Nanobody designs against Atl1

The target is the alkylated DNA nucleotide flippase Atl1 from Frigoribacterium sp. CG_9.8.

Target sequence: MLAVVEAIPPGRVVTYGDVAAAVGSHAARAVGQTLAHYGSELPWWRVIRASGHPAVDHESQALEQFRAESTPLIRSASGVFRVDLPAARWFP

Starting nanobody, numbered sequentially along the chain: EVQLQASGGGLVQAGGSLRLSCAASGSIDEDYIMAWYRQSPGKERELVAKSTAYRTDYADSVKGRFTISNDAAKNTVDLQMNSLKPEDTAVYYCNALDLERGFFGRGGADVWGQGTQVTVSS

Predicted starting complex, target first:
Amino acid sequence: MLAVVEAIPPGRVVTYGDVAAAVGSHAARAVGQTLAHYGSELPWWRVIRASGHPAVDHESQALEQFRAESTPLIRSASGVFRVDLPAARWFP
Amino acid sequence: EVQLQASGGGLVQAGGSLRLSCAASGSIDEDYIMAWYRQSPGKERELVAKSTAYRTDYADSVKGRFTISNDAAKNTVDLQMNSLKPEDTAVYYCNALDLERGFFGRGGADVWGQGTQVTVSS
């Protein structure tokens, strides 16, 4: 069960490493199966890479959600956004 | 996209030490779980040690003798093996689990290095 992901507040994020730590490293492989089954019901955009980047192939959908939730973002010189991880990071 | 190369194996007498290194072709960060496994002849591959950003875990048979660590300068995940015993004889493999790929159920979440032989003589 991905209860940790469901608990992430709007405007806050965690990394994939944070989820693995919260569920235990031996359970981390099961996380992928659960998301594939319940993907549309989970706030998947709130789980990001340590670099601040959202999931590959879902960048536009994630940014729409970040804007709706006022998630702190960093804008690059090229106009590309990533999450301001120090400002947005939530610890379950 | 991450590629792993394990090295450092060899022949050593019981009671001796070896340090294995797992070199990565790309940056390893907290979005990966790094691990060392081993496989003895006729047995299944077994977990030896794993490391996340927050903790390390060891098989009971190696606790107190083996230490997994990151070397950021060399971009390696190392396994220091002390007080080696003949039963530690095996091919040792390093593994990286890409947590993003695993989270989304994508193929290729596991990356395996080539094995390195460790032989401990009595």

All structures and outcomes here are predictions from a structural model, and none has been measured.

1. In the N95D variant, the interaction with the target is predicted to be greatly weakened. The binder's Asn95, in CDR3, has no steady target contact, yet with Asp there the model cannot place the binder confidently. The contacts do not explain this. The starting design remains the reference.

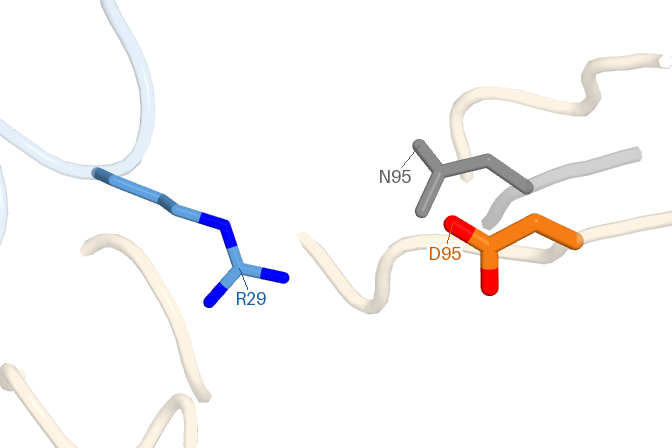
N95D near target Arg29, with the old side chain gray, the new one orange and target residues blue. Here and below, any dashes link polar atoms that lie close in one sampled model; the description keeps to bonds found in a majority of the models.

2. When Y54R and G102E are introduced into the reference, predicted binding improves. In CDR2, Tyr54 hydrogen-bonds to target Asp18 and Arg89. Arg54 instead forms a salt bridge with Asp18 and keeps the packing on target Ala21, though it sits near the like-charged Arg89. In CDR3, Glu102 trades glycine's backbone hydrogen bond with target Gly32 for packing on target Arg29. Charge complementarity may help, but neither mutation is tested alone. Both are carried forward.

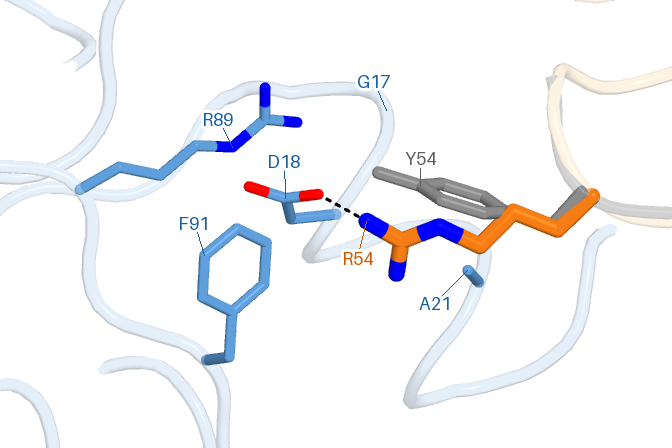
Y54R with target Gly17, Asp18, Ala21 and Arg89.

3. If the binder is given F103W and G105R, it will likely bind the target better. Both lie in CDR3. Phe103 rests on a largely hydrophobic target patch including Tyr16, Val19, Val31 and Leu35. Trp103 keeps Tyr16 and Leu35, reaches Gly39, Trp44 and Val47, and hydrogen-bonds to the Leu35 backbone. Gly105 only grazes target Ala36, whereas Arg105 packs against it and bonds to its backbone. Either could account for the gain, and both join the reference.

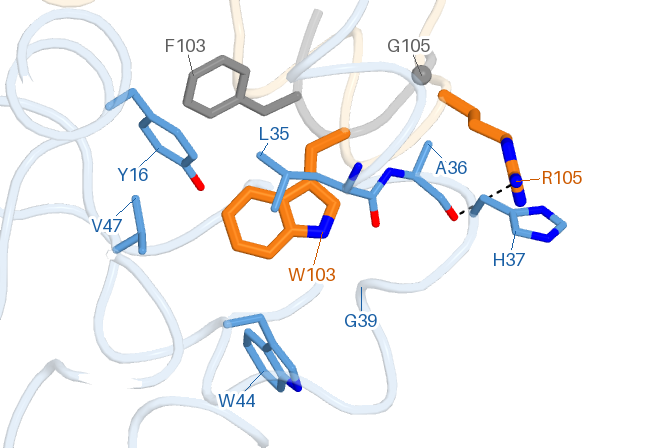
F103W and G105R with target Tyr16, Leu35, Ala36, Trp44 and Val47.

4. Entry note: the R105T variant is predicted to bind less tightly than the reference. Threonine loses both the packing and the hydrogen bond at target Ala36, presumably because it is too short to reach. Arg105 stays.

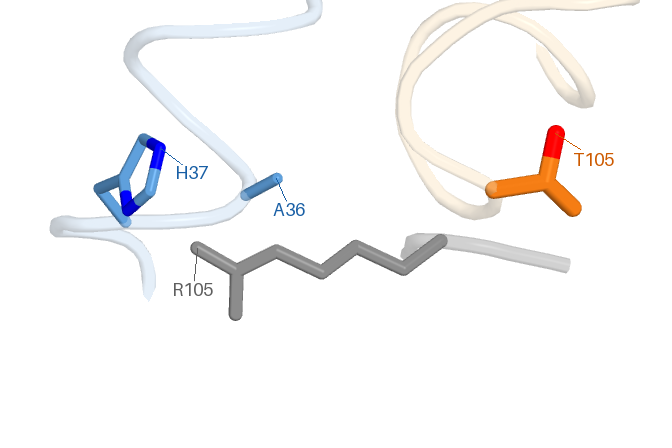
R105T with target Ala36 and His37.

5. D98S with L99F, binding outlook: likely negative. In CDR3, Ser98 gives up aspartate's salt bridge to target Arg49, and the binder's Asp29 and Asp31 lose theirs too. Phe99 extends leucine's packing on target Tyr16 and Val19 to Ala20, Ala28, Val31 and Gly32. Lost charge pairing may outweigh the added packing, though the effects are not separated. Neither mutation is kept.

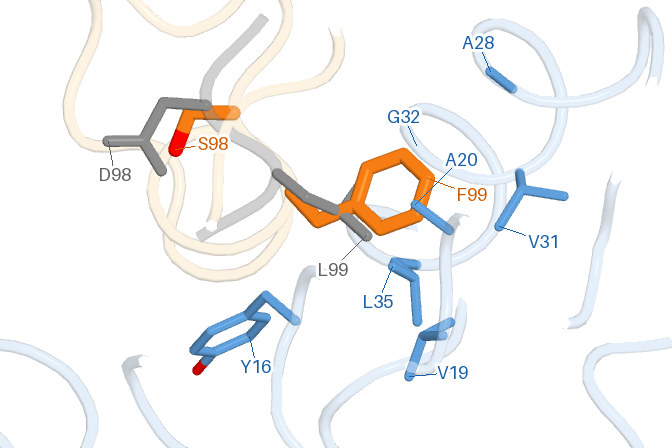
D98S and L99F with target Tyr16, Val19, Ala20, Ala28 and Val31.

6. In the F104R variant, the modelled interaction is strengthened. Phe104, in CDR3, packs on target Trp44, Ala55 and His58. Arg104 lies against target Tyr16, Leu35, Tyr38 and Ala55, and hydrogen-bonds to Tyr16 and the backbones of Leu35, Trp44 and Val47. This site seems to suit a long side chain tipped with hydrogen-bond donors. The pose also shifts, and binder Asp29 and Asp31 lose salt bridges to target Arg49, so the effect may not be purely local. F104R is carried forward.

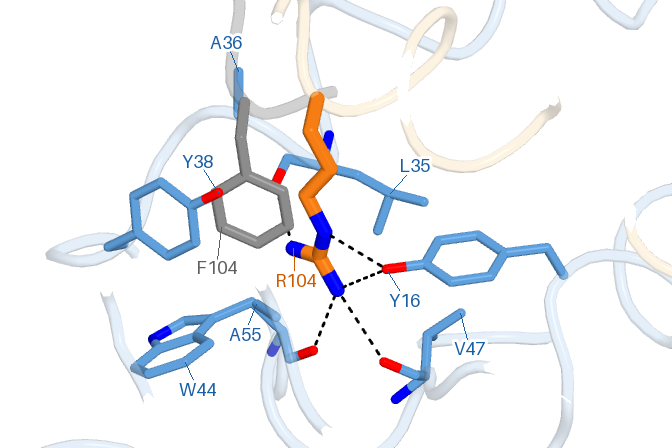
F104R with target Tyr16, Leu35, Tyr38, Trp44, Val47 and Ala55.

7. When A109G is introduced into the reference, computed binding improves. Neither residue at this CDR3 position has steady target contact. Elsewhere, binder Glu100 gains a hydrogen bond to target Tyr16 and packing on Val56, and binder Asp31 packs on target Ala50. Glycine's backbone freedom may let the loop settle better. This design becomes the reference.

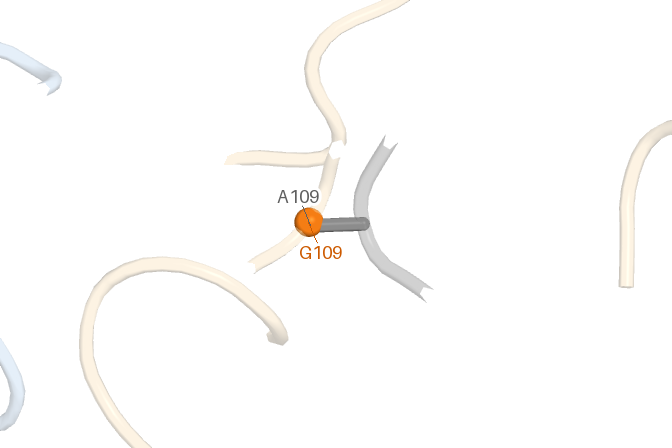
A109G, with no target residue close enough to be drawn.

8. If the binder is given E100D, it will likely bind much worse. Asp100, in CDR3, retains glutamate's salt bridge to target Arg49 and its hydrogen bonds and packing at Tyr16 and Val56, so its own contacts do not explain the drop. The shorter side chain may pull the binder out of position, since binder Asp31 and Arg104 each lose a contact with Tyr16. Glu100 stays.

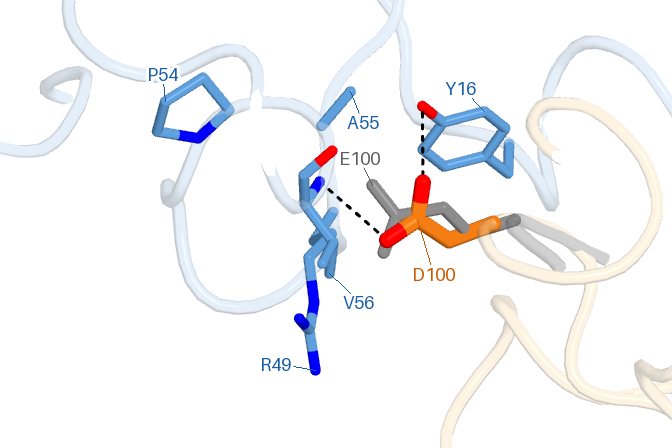
E100D with target Tyr16, Arg49 and Val56.

9. Entry note: the variant with D29N and D98S is expected to bind far less tightly than the reference. Position 29, in CDR1, only brushes target Ala50 as either Asp or Asn. Ser98 again loses the salt bridge to target Arg49, and binder Glu100 loses its own. Removing acids around this arginine is a plausible cause, though neither mutation is isolated. Both are dropped.

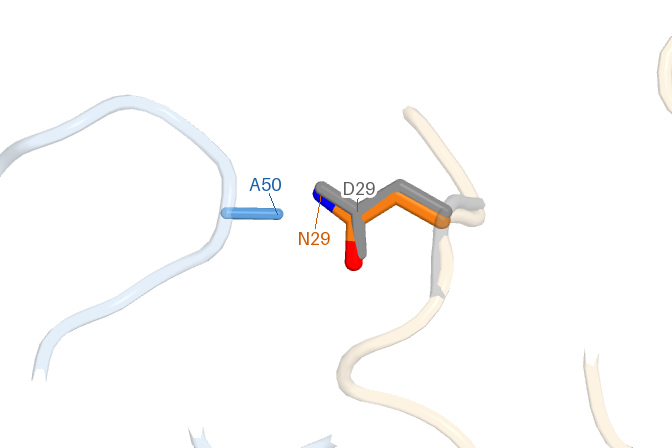
D29N with target Ala50.

10. D31E with D57T, binding outlook: likely strongly negative. In CDR1, Asp31 hydrogen-bonds to the backbones of target Tyr16, Gly17 and Ala50. Glu31 keeps the packing on Tyr16, Arg49 and Ala50 but bonds only to Ala50. In CDR2, Thr57 loses aspartate's faint contact with target Ser25. The change at 31 looks the more costly. The reference is unchanged.

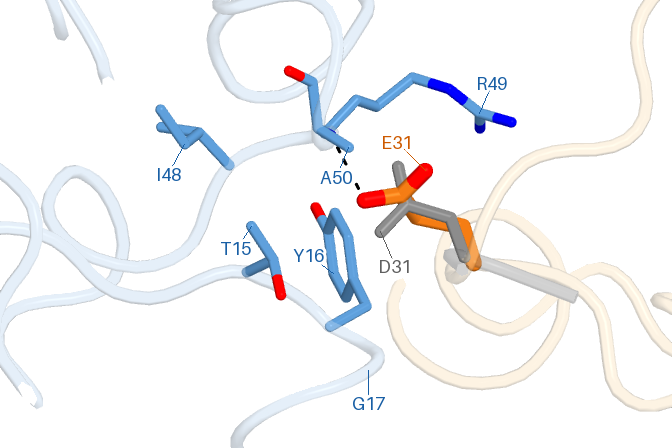
D31E with target Tyr16, Gly17, Arg49 and Ala50.

11. In the D31E variant, the predicted interaction is greatly weakened. The hydrogen bonds to target Tyr16 and Gly17 disappear again, and binder Arg104 loses its hold on target Leu35. This mutation alone is enough for a large drop. With charge unchanged, the extra methylene probably misplaces the carboxylate. Asp31 stays.

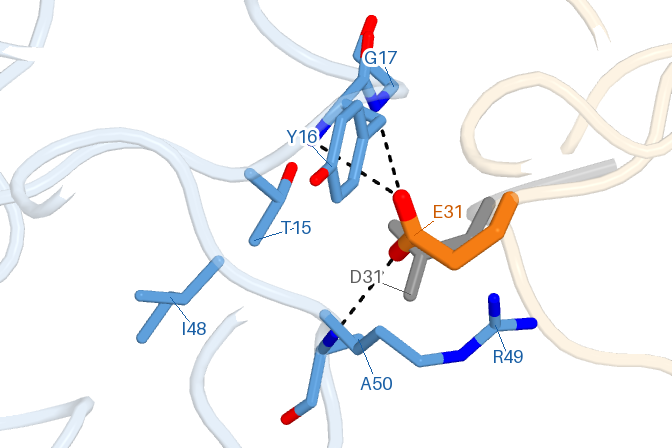
D31E with target Thr15, Tyr16, Gly17 and Ala50.

12. When D31Y is introduced into the reference, predicted binding declines sharply. No reliable pose emerges. A bulky, neutral ring probably cannot reproduce aspartate's close fit against the target backbone at Tyr16, Gly17 and Ala50. The mutation is dropped.

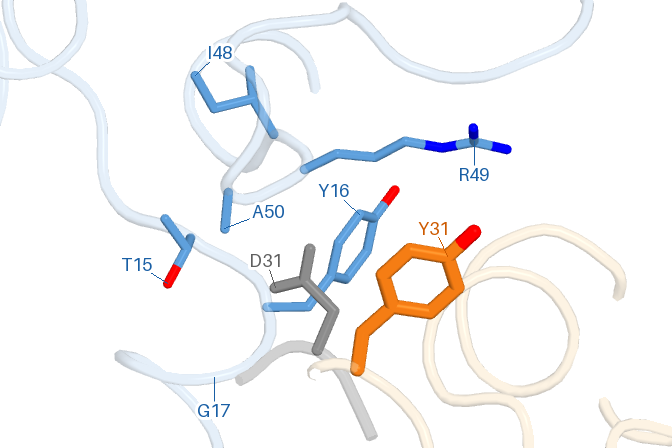
D31Y with target Tyr16, Gly17, Arg49 and Ala50.

13. If the binder is given L99M and W103F, it will likely bind much worse. Met99 adds target Ala20 and Ala28 to leucine's packing on Tyr16. Phe103 covers much the same patch as Trp103 does in the reference, but loses target Met1, the hydrogen bond to the Ala28 backbone, and backbone-to-backbone bonds with Thr34 and Leu35. Tryptophan may anchor the loop better, although Met99 could also contribute to the loss. Neither is kept.

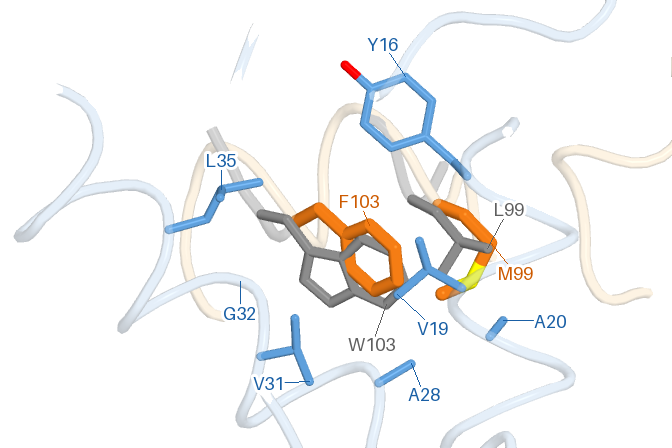
L99M and W103F with target Tyr16, Ala20, Ala28, Val31 and Leu35.

14. Entry note: the variant with D31W and R54M is predicted to bind far less tightly than the reference. The model finds no dependable placement. Trp31 puts a large ring where aspartate meets the target backbone, and neutral Met54 cannot form arginine's salt bridge with target Asp18. Their separate costs are unknown, and both are dropped.

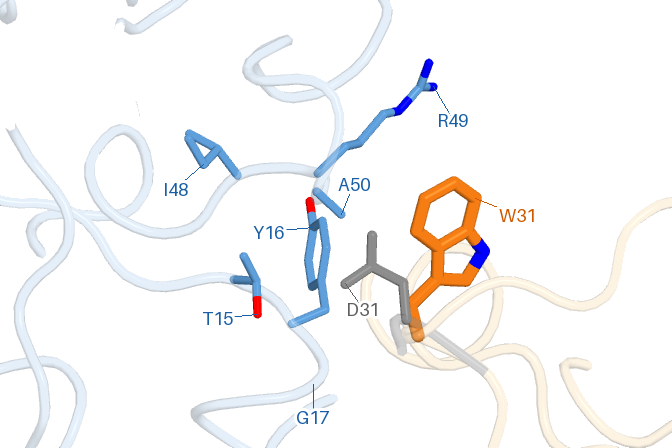
D31W with target Tyr16, Gly17, Arg49 and Ala50.

15. D31F binding outlook: likely strongly negative. Again the pose is uncertain. Phenylalanine's side chain cannot accept the hydrogen bonds that aspartate takes from the target backbone, and it is probably too large as well. Asp31 stays.

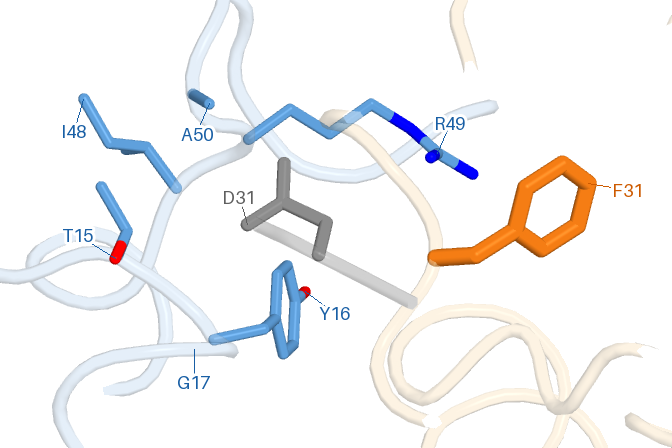
D31F with target Tyr16, Gly17, Ile48 and Ala50.

16. In the variant with K50E and D98L, the modelled interaction is greatly weakened. No convincing complex forms. Glu50 reverses the charge of the CDR2 lysine that hydrogen-bonds to target Ser25, while Leu98 removes an acidic partner of target Arg49. Either could be responsible, and neither is kept.

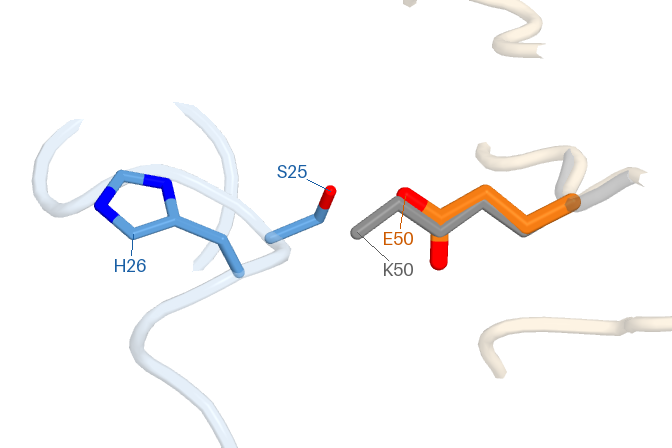
K50E laid onto the earlier design's pose, with target Ser25 and His26.

17. When D57T is introduced into the reference, predicted binding holds roughly steady. The binder's Asp57 only grazes target Ser25, and Thr57 makes no steady contact. This tolerance supports D31E as the main cause of the drop in design 10. The reference is unchanged.

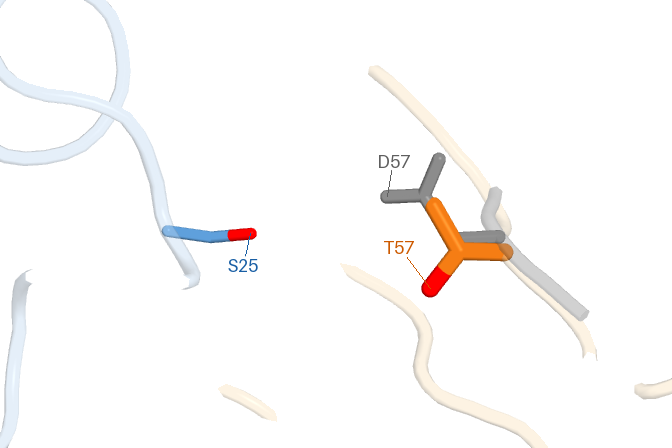
D57T with target Ser25.

The best design overall is design 7, which carries Y54R, G102E, F103W, F104R, G105R and A109G. It is predicted to bind far better than the start, with a confidently modelled interface.

Final sequence: EVQLQASGGGLVQAGGSLRLSCAASGSIDEDYIMAWYRQSPGKERELVAKSTARRTDYADSVKGRFTISNDAAKNTVDLQMNSLKPEDTAVYYCNALDLEREWRRRGGGDVWGQGTQVTVSS

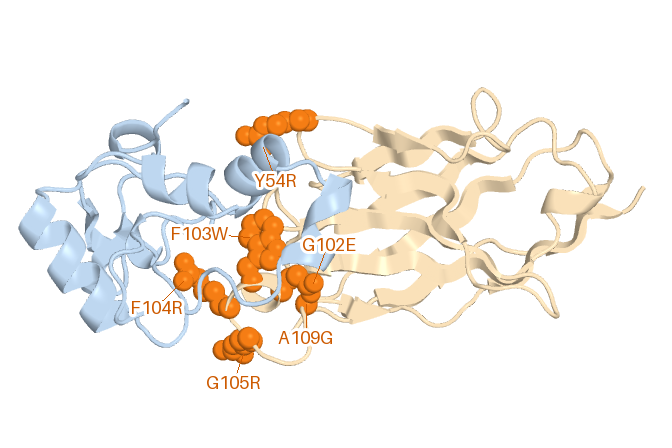
The whole final complex, with the target pale blue, the binder pale orange and side chains that differ from the start as orange spheres.

The predictions favor a binder that surrounds target Tyr16 and supplies acids to target Arg49. Binder position 31 needs aspartate's short reach to the backbones of target Tyr16, Gly17 and Ala50. Position 100 prefers the longer glutamate, which joins Asp98 in pairing with Arg49. The support for Asp98 comes only from paired mutations.

In CDR3, the predictions favor Trp103 on the hydrophobic patch around target Tyr16, Val31 and Leu35, again from paired mutations. Single mutations support Arg104, which bonds to the target backbone, and flexible Gly109. They also favor arginine over threonine at 105, which in the final model packs on target Val56 and pairs with the target's Asp57. Around this core, binder Arg54 pairs with target Asp18, binder Lys50 bonds to target Ser25, and binder Asn95 and Asp110 engage target Arg29.

The changes to avoid are glutamate or aromatic rings at binder position 31, aspartate at 95 or 100, and probably any loss of the acid at 98. Broader packing at 99 does not rescue either design that has it. On this target, the predictions favor acids of the right length and well-placed hydrogen bonds to the backbone.